The target was the tail terminator protein.

Target sequence: MMITRKTPFAPGAARELLRSTPEFMELVGDDPQRITTRELPDPLRGPCVTIYTGVNRRQNIELSKPRLIVSVWVPAAEILVDQGIDMDPEELSWDVADLAGRIFDRHRQMGRGGGFEFRGVTWRSEWDAGPTTMVDRERGAESPLYRSVIEILMKVGSGPR

Starting minibinder sequence: HPGLSPAEREAERARLKAELRRIARRARRVFDELYETYEQGNGDFPPGMSPAEVRAEKARLMRRAERLEAQLDVLRREYLAVQDQLEELDQ

Predicted starting complex, target first:
């Protein structure tokens, strides 16, 4: 059986980069399930991250740069206090998103932090936009959620693997 | 985990989680320094520096970045090893 080559799941690569990053994992309570490419956990007990694809620019497969929307969701202050976190939830969402952006941007060029591996593919990533903060009153059951969003450009490396 | 009571297992879990946090805090400090090092290399140098002086300073910053990258690699390996122990304890 011949296996055709396809673009690996870019949100999964970004998820696994963050999950393997000690300095980031502390901010999500060392819980890998708080970094997801699926639905936001309910209820939130602390910062959580969702990663989805955004609008892609496509010219040909070698130039495709999947765009990712990385959102940090933080519950209201009352819930944070119950978890021992004494910090403004909007500011916390910004700080976590800012660190995520810096982590992705470290891998912008193969000569700086280098690429990162996911499922046999070397990826590069760069921080393209944000953070942009907002309050989400519809997803918060009894209180609002604070959200900060960054945009990340992903690229598959073209060198030897 | 063979040989551990429920209380001993919880104590070991707590110890391993504390170790994860200790490694994470050290990694954060190294990461912040690395990011600042890259920003210094990309930023403006004092107006009186010659091109040769700028090249020398960039080379110095690059060597510093390489040492910091190596420290992060060590901390990541330590972190993953502790995670493996924690997963093994939960089985």
């Amino acid at each position: 059986m011949m296996i055709t080559r396809k673009t690996p799941f870019a949100p999964g690569a970004a998820r696994e980069l963050l999950r393997s990053t000690p300095e980031f994992m502390e901010l999500v309570g060392d819980d890998p399930q708080r970094i997801t490419t699926r639905e936001l956990p309910d209820p939130l007990r602390g910062p959580c991250v969702t990663i989805y694809t955004g609008v892609n620019r496509r010219q040909n497969i070698e130039l495709s740069k999947p765009r990712l929307i990385v959102s940090v969701w933080v519950p209201a202050a009352e819930i944070l206090v119950d978890q021992g976190i004494d910090m403004d939830p909007e500011e916390l969402s910004w700080d976590v998103a800012d660190l995520a952006g810096r982590i992705f941007d470290r891998h912008r060029q193969m000569g700086r932090g280098g690429g990162f591996e996911f499922r046999g593919v070397t990826w590069r990533s760069e921080w393209d936009a944000g953070p942009t903060t907002m309050v989400d009153r519809e997803r918060g059951a009894e209180s609002p959620l604070y959200r900060s969003v960054i945009e990340i450009l992903m690229k598959v490396g073209s060198g030897p693997r | 985990h063979p040989g551990l009571s429920p209380a001993e297992r919880e104590a070991e879990r707590a110890r391993l989680k504390a170790e994860l946090r200790r490694i994470a805090r050290r990694a954060r400090r190294v990461f912040d320094e690395l990011y600042e090092t890259y920003e210094q290399g990309n930023g403006d140098f004092p107006p009186g520096m010659s091109p040769a002086e700028v090249r020398a300073e960039k080379a110095r910053l690059m060597r510093r970045a390489e040492r910091l990258e190596a420290q992060l690699d060590v901390l990541r390996r330590e972190y993953l090893a502790v995670q493996d122990q924690l997963e093994e304890l939960d089985q």

All structures and binding outcomes described here were predicted by computation, and none was measured.

The variant p.Leu34Glu/p.Tyr38Asn/p.Leu72Phe came out behind the starting design in the prediction, so that design remained the baseline. Binder Leu34 (helix 1) and Leu72 (helix 2) had only grazed target Arg106, and binder Tyr38 had no stable contact. The variant could not be placed reliably, leaving the cause unclear.

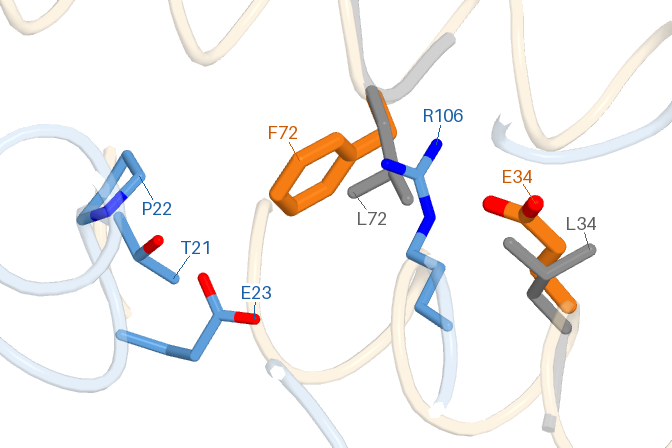
Swaps p.Leu34Glu/p.Leu72Phe near target Thr21, Pro22, Glu23 and Arg106, with old side chains gray, new ones orange and target residues blue. Dashes in these pictures mark polar contacts in a single prediction; some don't hold up in repeat predictions, and the text doesn't count them.

With p.Arg25Ala/p.Phe31His/p.Asp32Glu, predicted binding was essentially unchanged, and the baseline stood. On helix 1, Phe31 had rested against target Glu23, Leu99, Arg102, Ile103 and Arg106, whereas histidine kept only Leu99. The binder shifted, and its Glu69 lost a salt bridge to target Arg106. New links from binder Arg28 to target Glu26 and binder Arg76 to target Ser20 may have compensated.

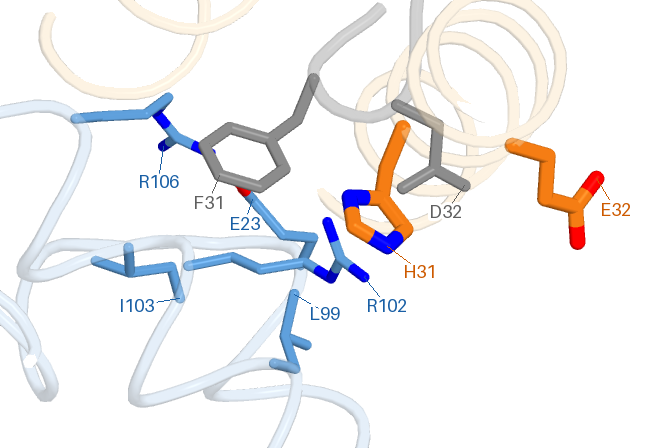
Swaps p.Phe31His/p.Asp32Glu with target Glu23, Leu99, Arg102, Ile103 and Arg106.

The single swap p.Leu80Phe was strongly favored by the calculation and entered the baseline. On helix 2, leucine had made no lasting contact, but the larger ring lay against target Ser20, probably extending the buried surface. Elsewhere, binder Asp32 gained a salt bridge to target Arg102, although binder Arg28 also came near that like charge.

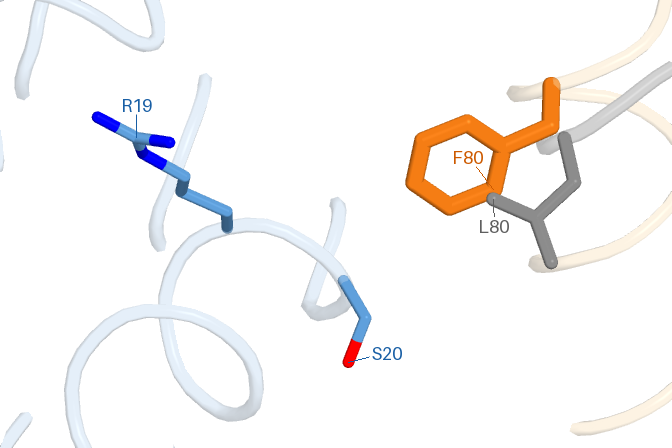
Swap p.Leu80Phe beside target Arg19 and Ser20.

The modelled interface improved with p.Gly3Asn/p.Ala27Ser/p.Asn42Asp, which became the baseline. On helix 1, Ser27 kept alanine's packing against target Glu23 and added a hydrogen bond. Binder Asp42 traded asparagine's hydrogen bond with target Gln109 for salt bridges to target Arg108 and Arg112, matching an acid to a basic patch. The binder's loop residue 3 stayed uninvolved, while its Tyr38 gained a hydrogen bond to the target Gly113 backbone. No swap could be credited alone.

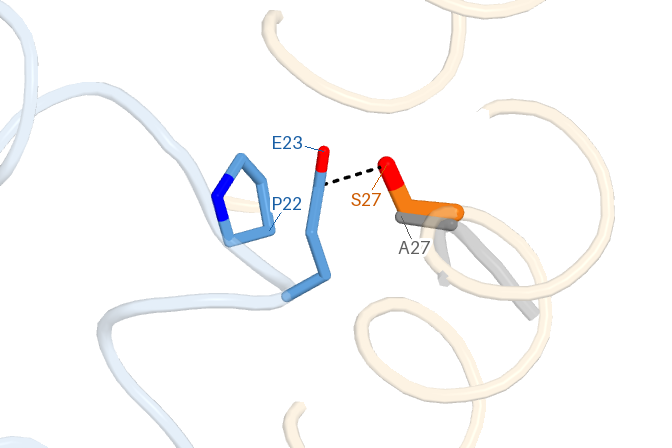
Swap p.Ala27Ser beside target Pro22 and Glu23.

For p.Glu39Leu/p.Arg76Asn, predicted binding was much weaker, and both swaps were dropped. Uncharged leucine could not keep the salt bridge from binder Glu39 to target Arg112. The binder docked differently, and its residue 76, formerly brushing target Ser20 and Pro22, met target Asn60.

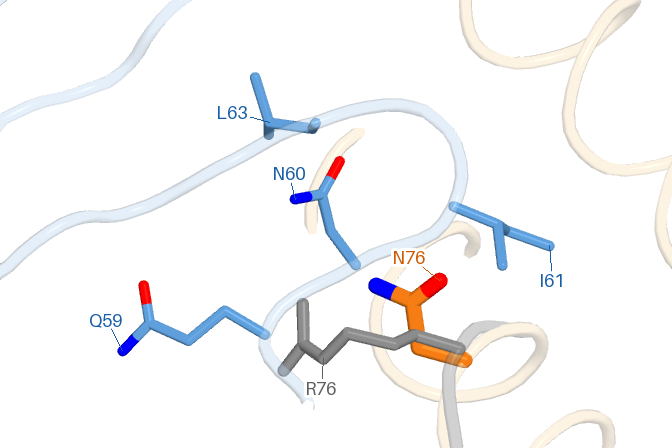
Swap p.Arg76Asn near target Gln59, Asn60, Ile61 and Leu63, with the old binder overlaid on the new pose.

The variant p.Phe31Tyr/p.Tyr38Ser fell far behind the baseline in the prediction. In a shifted pose, binder Tyr31 touched target Glu23 and Leu99 but lost Arg102, Ile103 and Arg106, perhaps because its hydroxyl fitted poorly. The short serine at binder position 38 gave up both the packing against target Arg112 and the bond to the target Gly113 backbone.

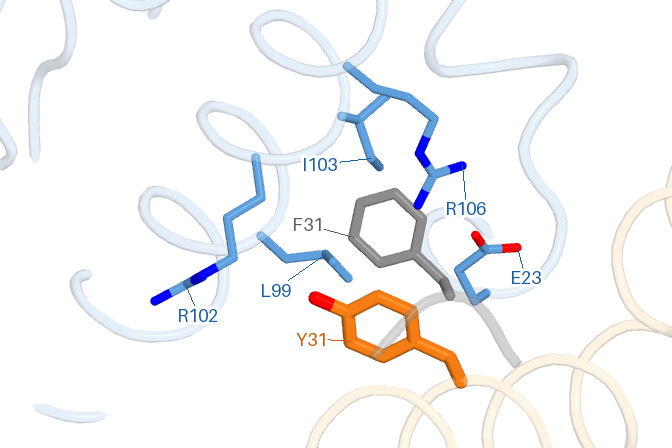
Swap p.Phe31Tyr among target Glu23, Leu99, Arg102, Ile103 and Arg106.

The pair p.Tyr35Trp/p.Glu69Tyr was heavily disfavored by the calculation and was not kept. Binder Tyr35 had leaned on target Arg102, while binder Glu69 had paired with target Arg106 and bonded to the target Gly113 backbone. No dependable pose emerged, so the lost charge and added bulk were only possible causes.

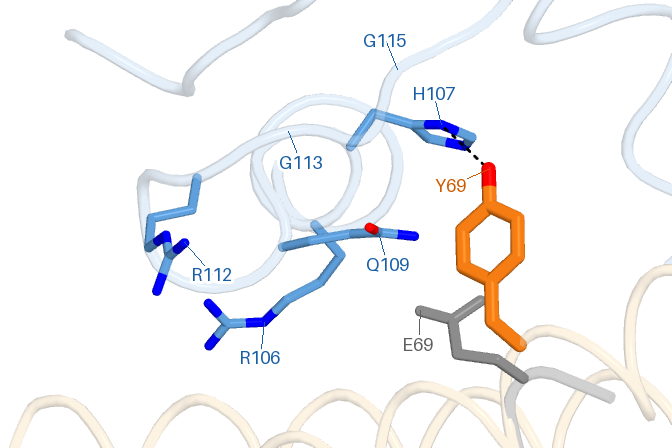
Swap p.Glu69Tyr near target Arg106, Arg112 and Gly113.

With p.Ala24Glu alone, the design was predicted to bind far more weakly than the baseline. This helix 1 alanine had sat against target Pro22 and Glu26, and the variant had no reliable placement. A longer, acidic side chain plausibly crowded the site and repelled the target's nearby carboxylates.

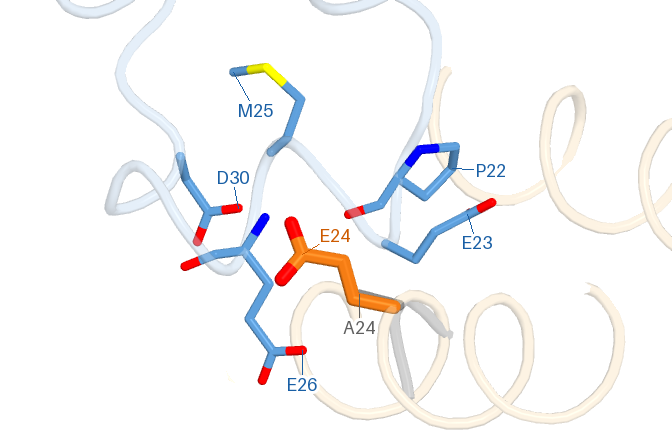
Swap p.Ala24Glu overlaid on the earlier pose, near target Pro22, Glu23, Met25, Glu26 and Asp30.

Under p.Phe31Arg/p.Arg76Asn, the modelled interface deteriorated sharply, and the baseline held. Binder Phe31 had nestled among target Leu99, Arg102, Ile103 and Arg106, where a positive charge would probably be unwelcome; binder Arg76 had made only glancing contacts. The variant's pose was too uncertain to confirm this.

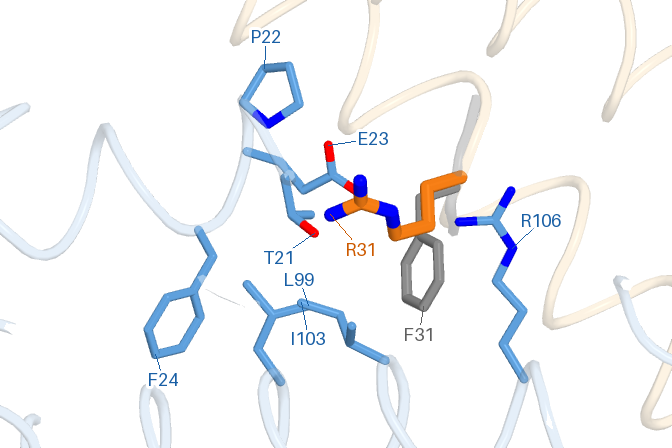
Swap p.Phe31Arg overlaid on the earlier pose, near target Glu23, Leu99, Ile103 and Arg106.

On its own, p.Phe31Leu left predicted binding far weaker and was discarded. No convincing pose was found, suggesting that hydrophobicity alone could not replace a flat ring against target Leu99, Ile103 and the neighboring arginines. Histidine, also a flat ring, had been tolerated, though in an earlier baseline and alongside other swaps.

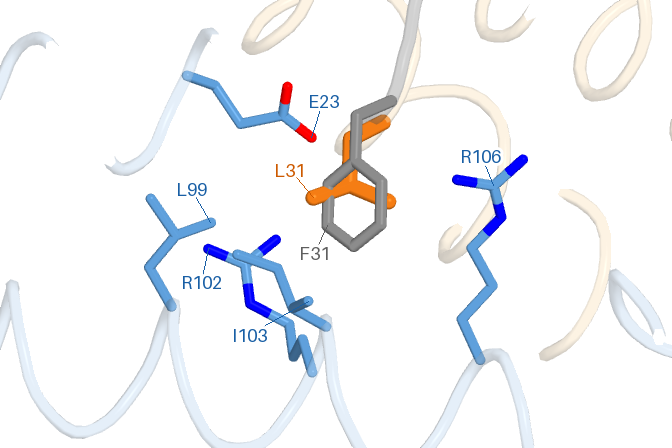
Swap p.Phe31Leu among target Glu23, Leu99, Arg102, Ile103 and Arg106.

The variant p.Arg25Leu/p.Arg28Tyr/p.Arg76Ala came out far behind the baseline in the prediction. Binder Arg25 had formed a salt bridge with target Glu26, and binder Arg28 had lain along target Glu23 and Leu99. The binder relocated, setting Leu25 against target Met134, Tyr28 against target Ile69, Val149 and Glu151, and Ala76 against target Val55. Together, the arginines may have helped specify the original site.

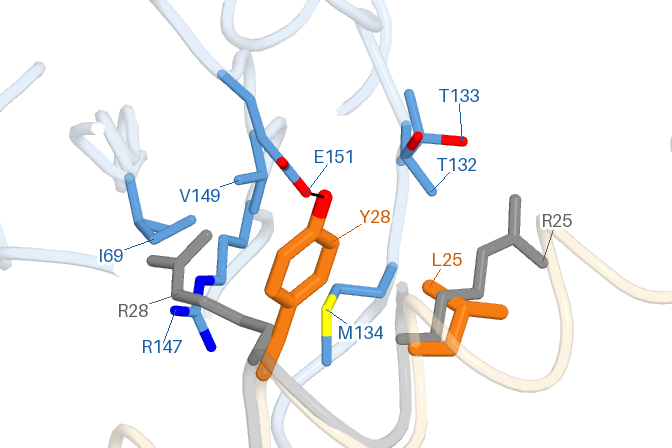
Swaps p.Arg25Leu/p.Arg28Tyr near target Ile69, Met134, Val149 and Glu151, with the old binder overlaid on the new pose.

The combination p.Arg25Lys/p.Ser27Pro/p.Asp32Glu was strongly disfavored by the calculation and set aside. Despite conserving charge, binder Lys25 and Glu32 lost the salt bridges to target Glu26 and Arg102, respectively. Proline removed serine's hydrogen bond to target Glu23 and may also have distorted helix 1.

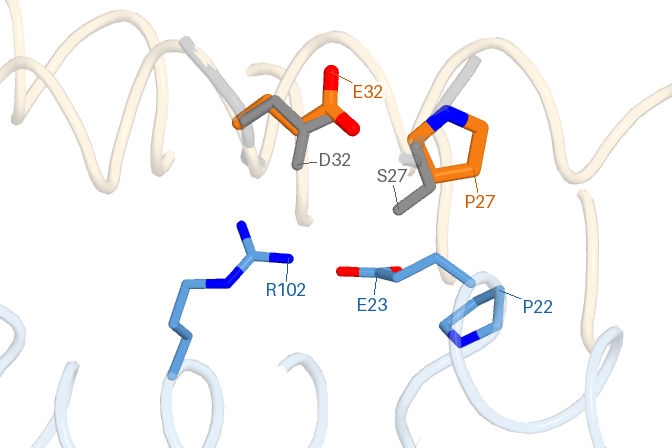
Swaps p.Ser27Pro/p.Asp32Glu with target Pro22, Glu23 and Arg102.

With p.Arg28Trp/p.Asp42Met/p.Leu72Ile, predicted binding dropped far below the baseline's. Methionine could not reproduce the salt bridges from binder Asp42 to target Arg108 and Arg112, and tryptophan may have been too bulky beside target Glu23 and Leu99. Without a trustworthy pose, these remained inferences.

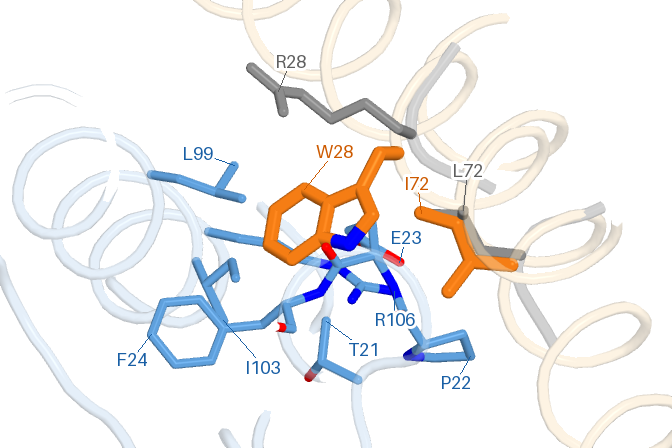
Swaps p.Arg28Trp/p.Leu72Ile overlaid on the earlier pose, near target Glu23, Leu99, Ile103 and Arg106.

The swaps p.Glu69Asp/p.Phe80Tyr made the modelled interface deteriorate greatly, and neither was retained. The shorter binder Asp69 still paired with target Arg106 but no longer bonded to the target Gly113 backbone. Binder Tyr80 stayed against target Ser20, while binder Arg25 lost its bridge to target Glu26. These modest changes did not fully explain so large a decline.

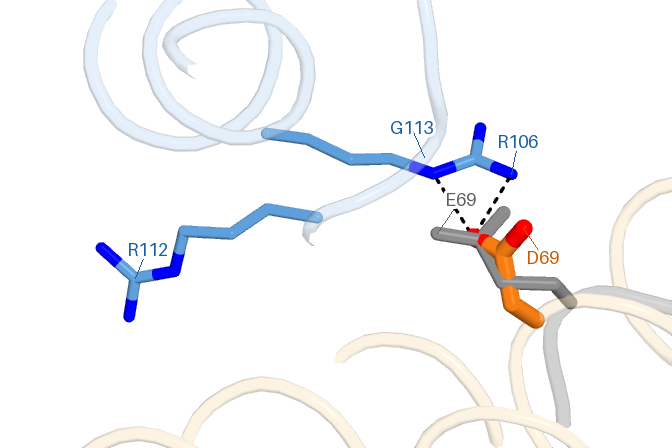
Swap p.Glu69Asp near target Arg106, Arg112 and Gly113.

The variant p.Phe80Leu/p.Gln83Leu was predicted to bind much more weakly than the baseline. Binder Leu80 still met target Ser20, but binder residue 83 lost its faint contact with target Asp30, and binder Arg28 left target Leu99. New packing appeared elsewhere, so the contacts were inconclusive, although the result agreed with the earlier advantage of Phe80.

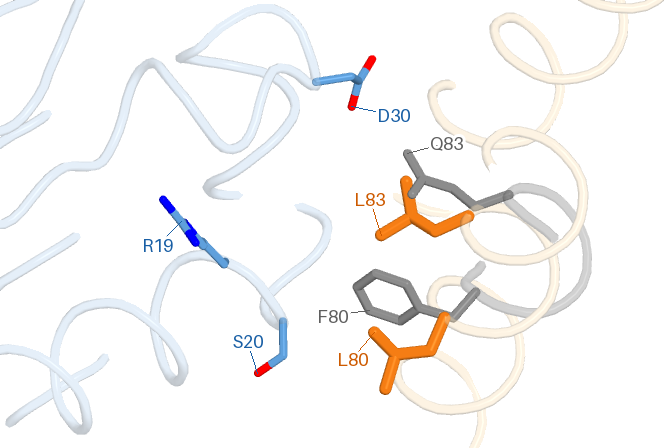
Swaps p.Phe80Leu/p.Gln83Leu with target Arg19, Ser20 and Asp30.

The pair p.Ala24Gly/p.Asp44Pro came out ahead in the prediction and became the baseline. Binder Gly24 only skimmed target Pro22, Glu23 and Glu26, and the binder's loop residue 44 had no stable contact before or after. Binder Leu20 and Phe31 gained packing against target Asp30 and Glu23, respectively, while the binder's Arg25 salt bridge and Ser27 hydrogen bond disappeared. Losing the methyl group may have let helix 1 resettle, or proline may have stiffened the loop.

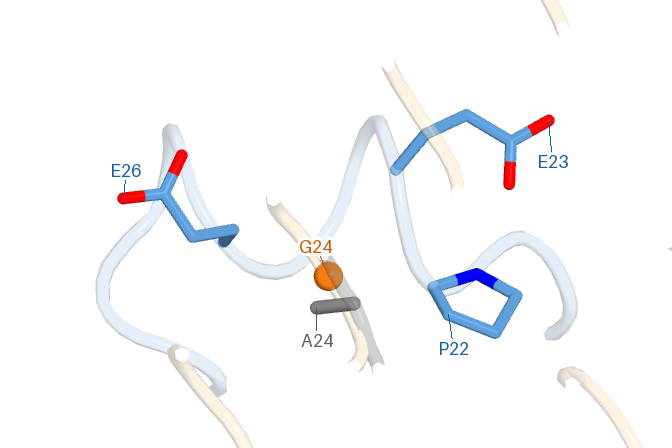
Swap p.Ala24Gly beside target Pro22, Glu23 and Glu26.

After p.Gly48Ser, predicted binding stayed about level, and the swap was not adopted. Neither residue at this binder loop position engaged the target consistently.

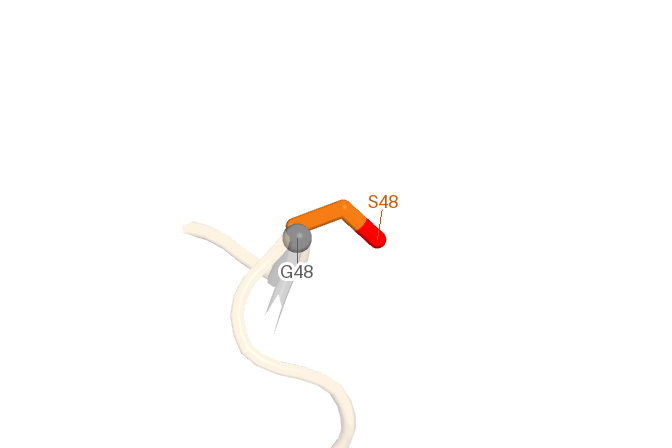
Swap p.Gly48Ser, with no target residue near enough to draw.

The best design overall carried p.Gly3Asn/p.Ala24Gly/p.Ala27Ser/p.Asn42Asp/p.Asp44Pro/p.Leu80Phe and came out far ahead of the start in the prediction, with a confidently modelled interface.

Final sequence: HPNLSPAEREAERARLKAELRRIGRRSRRVFDELYETYEQGDGPFPPGMSPAEVRAEKARLMRRAERLEAQLDVLRREYFAVQDQLEELDQ

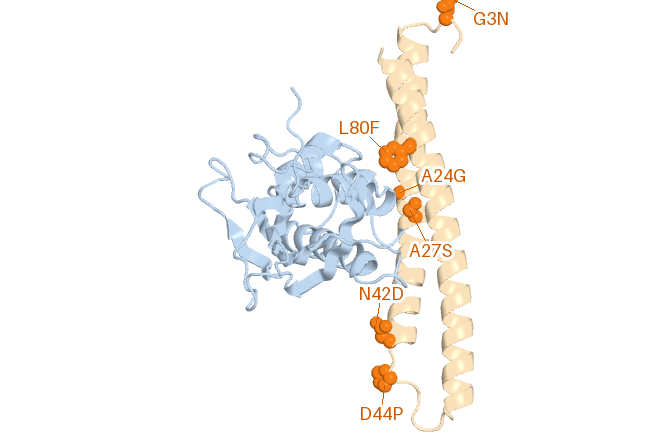
The final complex, with the target pale blue, the binder pale orange and side chains that differ from the start as orange spheres.

The predictions favored a binder with Phe31 seated among target Glu23, Leu99, Arg102, Ile103 and Arg106, and with Phe80, the only gain isolated by a single swap, against target Ser20. They also favored acids facing the target's arginines: binder Asp32, Asp42 and Glu69 paired with Arg102, Arg112 and Arg106, respectively. Tyrosines combined packing with hydrogen bonds, binder Tyr35 at target Arg102 and Asp105, Tyr38 at target Arg112 and Gly113, and Tyr79 at target Pro22, Met25 and Asp30. Opposite target Glu23 and Glu26, the preferred binder had small residues at 24 and 27 and arginines at 25 and 28.

Glutamate at binder position 24 and leucine at 31 were each disfavored on their own. Evidence from combined swaps, and therefore less certain, also weighed against tyrosine or arginine at 31, proline at 27, aromatic residues at 28, and removing the acids at 39, 42 and 69.